Designing a minibinder for a Blastocystis trafficking protein

How can a small protein cover a greasy helical surface while accommodating the charged and polar groups around it? That is the problem posed by this site on a trafficking protein particle complex subunit from Blastocystis.

Target sequence: MEDQPSTISAELLSLTYGAFISQIVKDYEDVTEINKQIDLLGYNMGLRLVEDYLSKTHTRGIKSFQATCQDVASKAFPMYTGVEASVENWNSDEQSCILRFTNNPLTLYVEIPDELKGIHYSGVYCGVIRGALEMIHMKVECVFKEDMLLGAPANEIKIRFIEYLDDSTQYMLDDE

Starting binder, 64 residues: VIDVRFFDDMDDEEFDRLLEEFLQMMLKKNSDDEGTLSEEEAELMLIMLIEMLDLRRRFRRRRR

A model of the two together, with the target as the first chain:
């Protein structure tokens, strides 16, 4: 029986995402709207992905924001992408941190032309984190601060806590 | 390494078929896995494909 190794999956991920970005750029001409769609893709993915994460890790109860960010970096990132990330620059006054990683599977097999470097190609990561944390009752702001595609030495996402959301059930976003 | 503009020539119907074929391949693989593949990576890809197809469906409805 023939195996399908992880590297094949990563290659398909990178190329499929690149094709999708190309289609969004063609469909939407405005950079703001393009970035919004990239973020929305990630947000919708995050709503589903956190359910899978909690099921597979058997996580129960609500963690603090700081502990949750650490789980994103040290557990979720390697689980789903094979990339280890770190939480840095914790700021207790602002309730924020920097998620740093130096390997980006989304760009592994594609090149981004100069005319497209104004869009948030990797902004899907921010959407995923925002959607996932909202499902566990934490409203956050996520902004890509440094991007290796633009010449930075590492990728950095700032995650800032806004507020806890009302508690009803573990997975409820569309409460009925 | 491929320039993402390589995909510019693919029309909407070709891209949708590619996404659907990829989704079907991932669903089949996910249902009969004997252990060397990451279930988590497969789940991420499945979720991404589902949400990509949904966003494209919503876009086409808005263009009416």
């Amino acid at each position: 029986m023939e195996d399908q190794p992880s590297t094949i999956s990563a290659e398909l991920l990178s190329l499929t995402y690149g094709a999708f970005i190309s289609q969004i750029v063609k469909d939407y001409e405005d950079v703001t709207e393009i970035n919004k769609q990239i973020d929305l893709l990630g947000y919708n993915m995050g709503l589903r992905l956190v359910e899978d994460y909690l099921s597979k890790t058997h996580t129960r109860g609500i963690k603090s924001f700081q502990a949750t960010c650490q789980d994103v970096a040290s557990k979720a990132f390697p689980m789903y992408t094979g990339v280890e990330a770190s939480v840095e620059n914790w700021n207790s006054d602002e309730q924020s941190c920097i998620l740093r990683f130096t390997n980006n599977p989304l760009t592994l097999y594609v090149e981004i032309p100069d005319e497209l470097k104004g869009i948030h190609y990797s902004g899907v990561y921010c959407g995923v984190i925002r959607g996932a944390l909202e499902m566990i009752h934490m409203k956050v702001e996520c902004v890509f601060k440094e991007d290796m595609l633009l010449g930075a030495p590492a990728n950095e996402i700032k995650i800032r806590f806004i507020e806890y959301l009302d508690d009803s059930t573990q997975y409820m976003l569309d409460d009925e | 390494v491929i320039d993402v503009r390589f995909f510019d020539d693919m029309d909407d119907e070709e891209f949708d078929r590619l996404l659907e074929e990829f989704l079907q391949m991932m669903l089949k693989k996910n249902s009969d896995d004997e252990g060397t593949l990451s279930e988590e990576e497969a789940e991420l890809m499945l979720i991404m494909l589902i949400e990509m197809l949904d966003l494209r469906r919503r876009f086409r409805r808005r263009r009416r």

Every structure here, and every gain, loss or tie, is computed rather than measured. Each trial makes swaps in the running best, initially the starting binder, and only improvements are carried forward.

Do Glu43→Ile and Leu44→Val, in the binder's third helix, compromise binding? Prediction: yes, severely. Glu43 sits near the like charge of target Asp52, while Leu44 rests against target Leu49 and Tyr80. The variant cannot be placed reliably. Both new side chains are beta-branched and may strain the helix, but neither can be blamed alone.

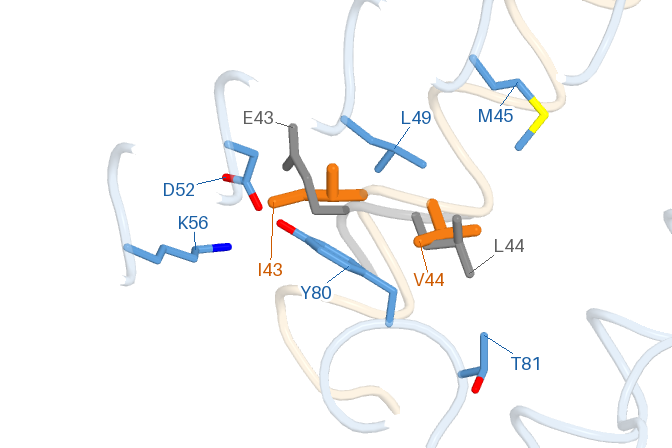
Glu43→Ile and Leu44→Val near target Leu49, Asp52 and Tyr80, with old side chains gray, new ones orange and target residues blue. In every panel, a dashed line is a polar contact in that particular model; the text follows the consensus of the predictions, so the two can differ.

Does Glu43→Tyr alone favour or disfavour binding? Prediction: it does neither. Tyrosine removes the negative charge beside target Asp52 and reaches target Leu49, suggesting that the original repulsion costs little.

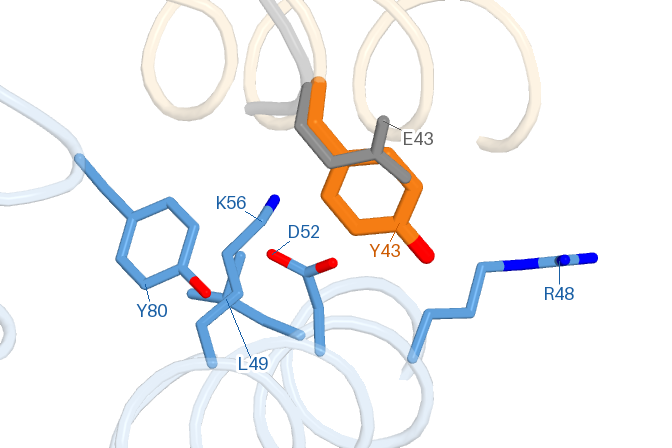
Glu43→Tyr near target Leu49 and Asp52.

What is your call on Asp3→Leu with Glu41→Gly: keep, cut, or indifferent? Prediction: cut; binding worsens greatly. Asp3, in the opening loop, touches target Pro113, while Glu41, in the third helix, only grazes the target. No dependable bound structure emerges. Glycine may loosen the helix, though the swaps are not tested separately.

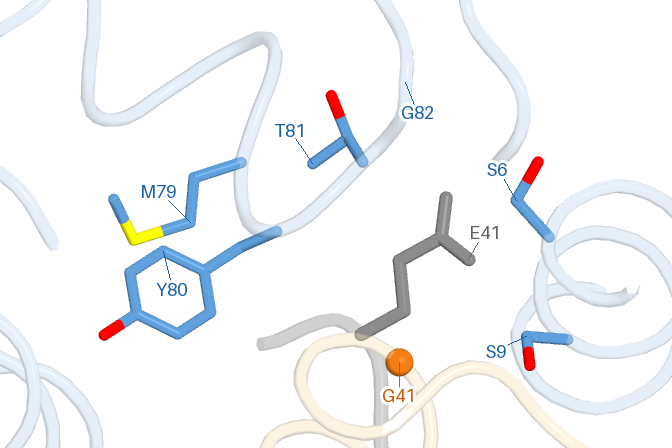
Glu41→Gly near target Ser9, Tyr80 and Thr81.

How does the Phe7→Trp variant bind compared with the running best? Prediction: about equally well. In the first helix, phenylalanine covers target Gly18 and Ala19, whereas tryptophan meets target Leu15, Ala19 and Ser22. The larger ring appears to trade one patch for another.

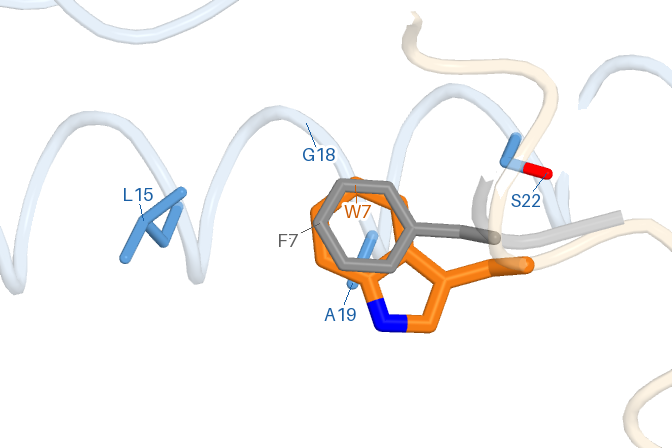
Phe7→Trp near target Leu15, Gly18, Ala19 and Ser22.

Does Glu41→Arg compromise binding? Prediction: yes, it does. Unlike the glancing glutamate, arginine hydrogen-bonds to target Ser9 and the backbone of target Tyr80 and Thr81. Along the helix, however, binder Met48 exchanges target Leu13 for Phe20, and binder Met52 exchanges target Thr16 and Tyr17 for Ile24. That rearrangement may cost more than the new bonds repay.

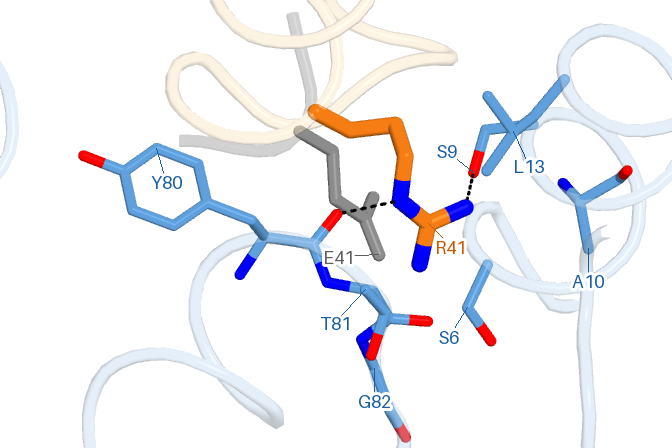
Glu41→Arg near target Ser9, Tyr80 and Thr81.

Do Asp8→Met and Met26→Ile together favour or disfavour binding? Prediction: they favour it, and both enter the running best. In the first helix, Asp8 hydrogen-bonds to target Ser22; methionine instead lies against target Ser22 and Val25, with its backbone bonding to target Lys26. In the second helix, Ile26 reaches target Leu12 where Met26 has no lasting contact, and binder Phe22, Met25 and Lys29 also gain contacts. Broader nonpolar coverage plausibly helps, through either swap or both.

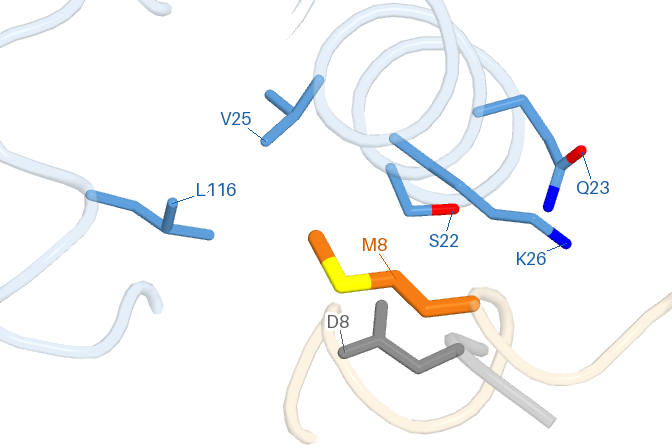
Asp8→Met near target Ser22, Val25 and Lys26.

Keep, cut, or indifferent: what about Met48→Trp? Prediction: cut; binding worsens. Midway along the third helix, methionine nestles among target Leu13, Thr16, Tyr17 and Met45. Tryptophan adds target Phe20 and Leu106, but binder Leu49 and Met52 lose target Thr16. The rigid ring may prop its neighbours away from the surface.

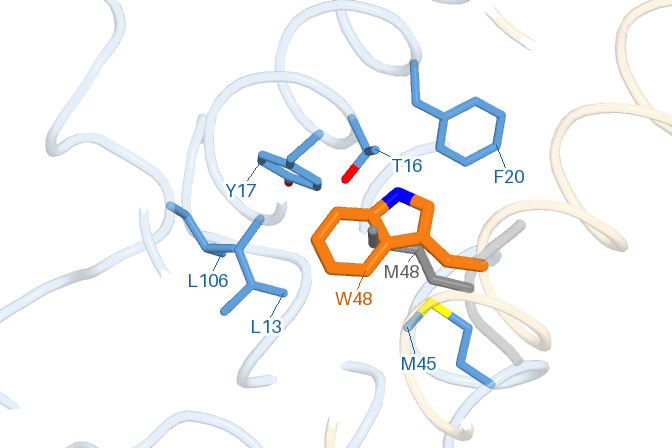
Met48→Trp near target Leu13, Thr16, Phe20 and Leu106.

How does a variant with Phe15→Ile and Leu44→Phe bind? Prediction: much as the running best does. Position 15, in the second helix, retains target Gln23 but loses Ala19. Phe44 extends beyond target Leu49 and Tyr80 to Leu13, Met45 and Thr81. Gains and losses may cancel, or both swaps may matter little.

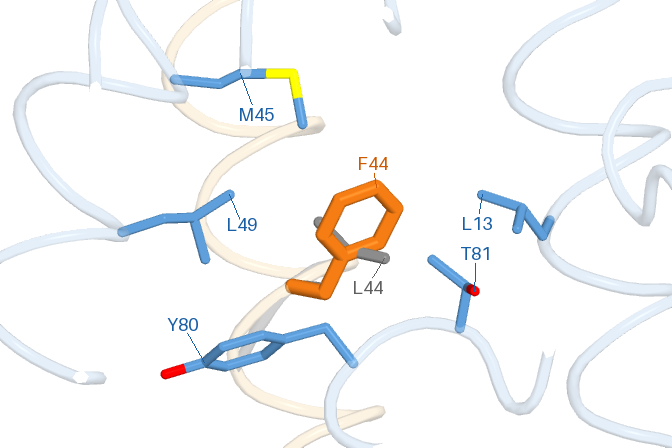
Leu44→Phe near target Leu13, Met45, Leu49 and Tyr80.

Do Phe15→Met and Leu55→Val compromise binding? Prediction: no, they roughly match the running best. Methionine preserves the ring's contacts with target Ala19 and Gln23. In the third helix, the shorter valine holds target Phe20 but lets go of Leu41, a loss the pair apparently tolerates.

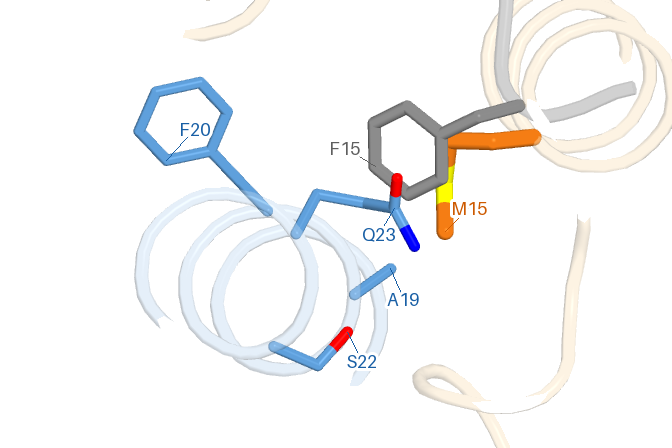
Phe15→Met near target Ala19 and Gln23.

Is binding favoured or disfavoured by Arg62→Phe? Prediction: neither. Near the end of the third helix, arginine hydrogen-bonds to target Tyr28, while phenylalanine finds no consistent partner. That peripheral bond seems dispensable, perhaps because water competes for it.

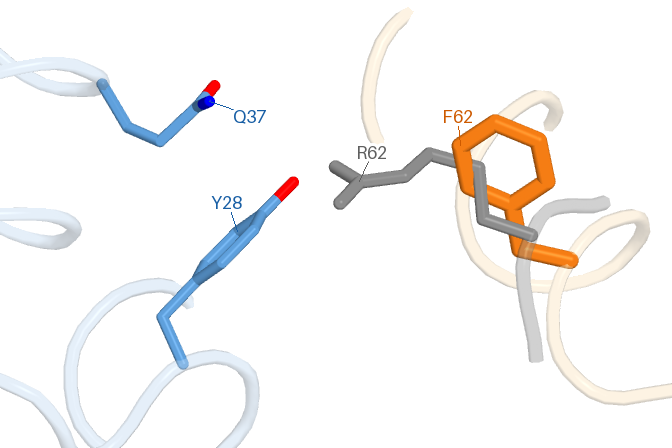
Arg62→Phe near target Tyr28 and Gln37.

What is your call on Leu55→Met: keep, cut, or indifferent? Prediction: keep; binding improves, giving a new running best. Methionine retains leucine's contacts with target Phe20 and Leu41 and also reaches target Gln37. This swap comes alone, so it earns the credit, probably because a longer, flexible chain follows the surface better.

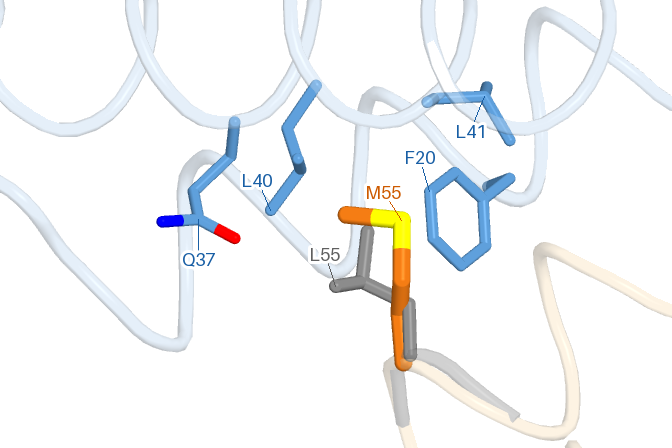
Leu55→Met near target Phe20, Gln37 and Leu41.

How does the design bind with Val1→Met and Phe59→Tyr? Prediction: more tightly, so both swaps carry forward. At the binder's tip, methionine touches target Tyr109, Val110 and Glu111, just as valine does. Late in the third helix, tyrosine keeps the ring against target Asp27 and Tyr28 and adds a hydrogen bond to that aspartate's backbone. The hydroxyl is a tempting explanation, but its effect is not isolated.

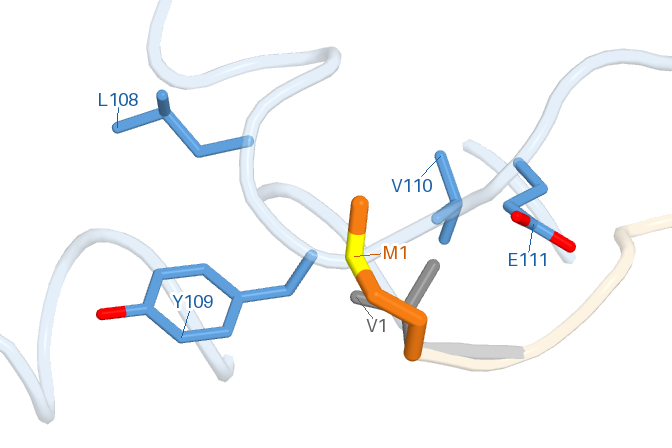
Val1→Met near target Tyr109, Val110 and Glu111.

Is binding compromised by Ile2→Val with Glu40→Asp? Prediction: no, it stays about level. Valine preserves the opening loop's backbone hydrogen bonds to target Tyr109 and Glu111. Early in the third helix, aspartate turns a contact with target Lys56 into a salt bridge but approaches target Asp52, so attraction and repulsion may offset each other.

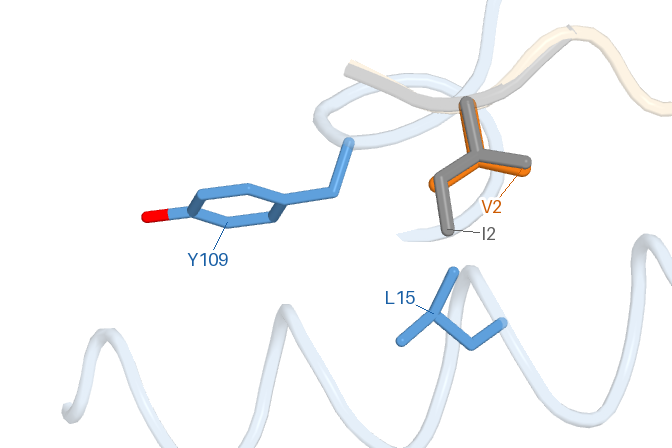
Ile2→Val near target Leu15 and Tyr109.

Do Leu18→Phe and Leu37→Val favour or disfavour binding? Prediction: they disfavour it. In the second helix, phenylalanine settles against target Ala19, which leucine only brushes. Position 37, in the loop before the third helix, still touches target Ser9, although binder Met45 loses that serine. These small shifts do not clearly explain the decline.

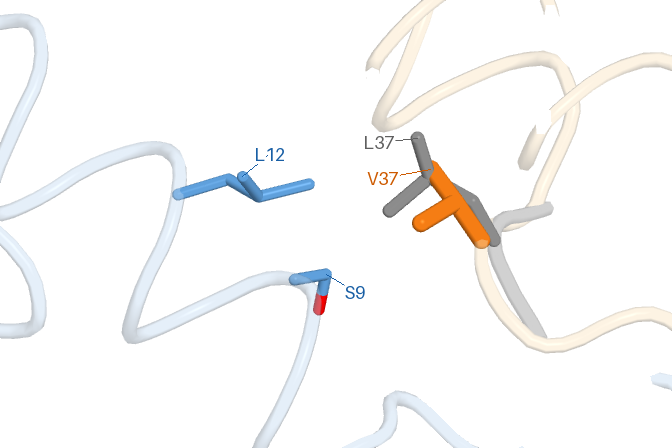
Leu37→Val near target Ser9 and Leu12.

Keep, cut, or indifferent: Glu41→Gln with Leu44→Phe? Prediction: indifferent; binding is essentially flat. Glutamine gives up the hydrogen bond that Glu41 now makes to target Ser9, while phenylalanine again spreads to target Leu13, Met45 and Thr81. Touching more residues need not mean a better fit.

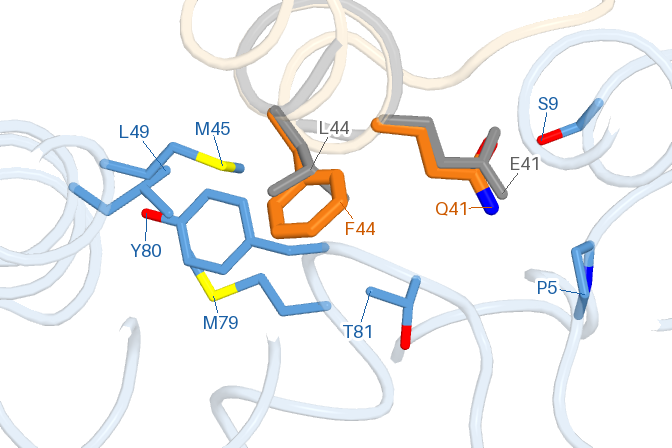
Glu41→Gln and Leu44→Phe near target Ser9, Leu49 and Tyr80.

How does binding with Thr36→Asp and Glu40→Asp compare with the running best? Prediction: it is about the same. Loop position 36 touches target Ile8 with either side chain. Asp40 again pairs with target Lys56 while nearing target Asp52, and binder Glu39 loses the lysine, suggesting an even exchange.

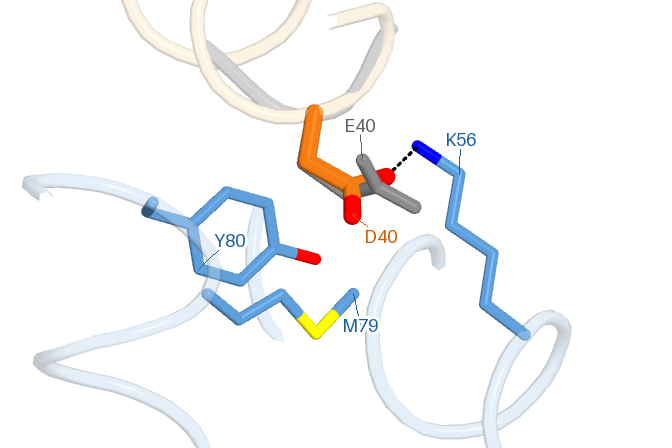
Glu40→Asp near target Lys56, Met79 and Tyr80.

Do Glu39→Gly and Glu51→Arg, both in the third helix, compromise binding? Prediction: yes, drastically. Glu39 leans on target Lys56, and Glu51 forms a salt bridge with target Arg48. The variant's placement is too uncertain to read contacts from. Setting arginine against arginine could repel the target, and glycine could fray the helix; either or both may be responsible.

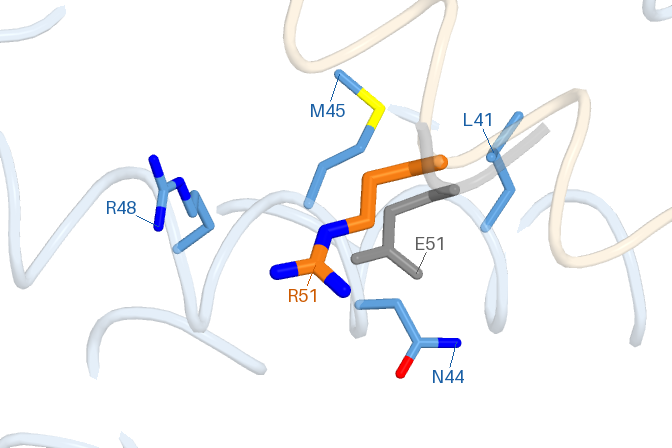
Glu51→Arg near target Asn44, Met45 and Arg48.

The best design overall carries Val1→Met, Asp8→Met, Met26→Ile, Leu55→Met and Phe59→Tyr. Its interface is modelled with confidence, and it is predicted to bind far better than the start.

Final sequence: MIDVRFFMDMDDEEFDRLLEEFLQMILKKNSDDEGTLSEEEAELMLIMLIEMLDMRRRYRRRRR

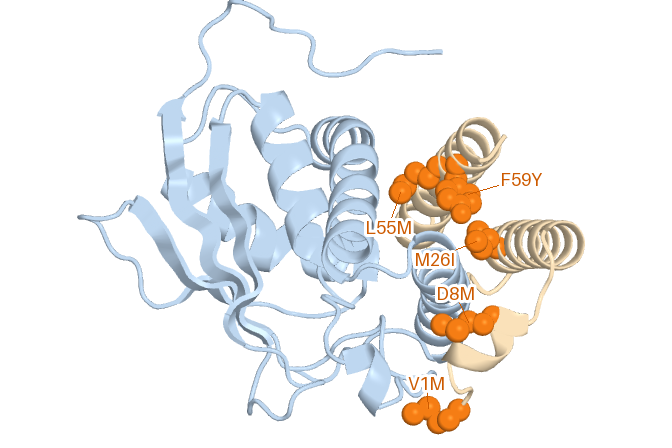
The whole final complex, with the target pale blue, the binder pale orange and side chains that differ from the start as orange spheres.

So what does this target want? The predictions favour a nonpolar stripe along the binder's third helix, where Leu44, Ile47, Met48, Met52 and Met55 cover the surface around target Leu13, Thr16, Phe20, Met45 and Leu49. Flexible methionine is preferred to tryptophan at 48 and to leucine at 55, while 44 accepts leucine or phenylalanine. Beside the stripe, binder Glu51 pairs with target Arg48, and the backbone of binder positions 2 and 4 fastens to the target loop around Glu111.

Further out, the predictions favour binder Met8 with Ile26, and Met1 with a hydrogen-bonding Tyr59, each supported only as a pair. They argue against arginine at 41 and excess bulk at 48. With less certainty, since these swaps come in pairs, they also warn against glycine early in the third helix, beta-branched residues at 43 and 44, a positive charge at 51, and Phe18 combined with Val37.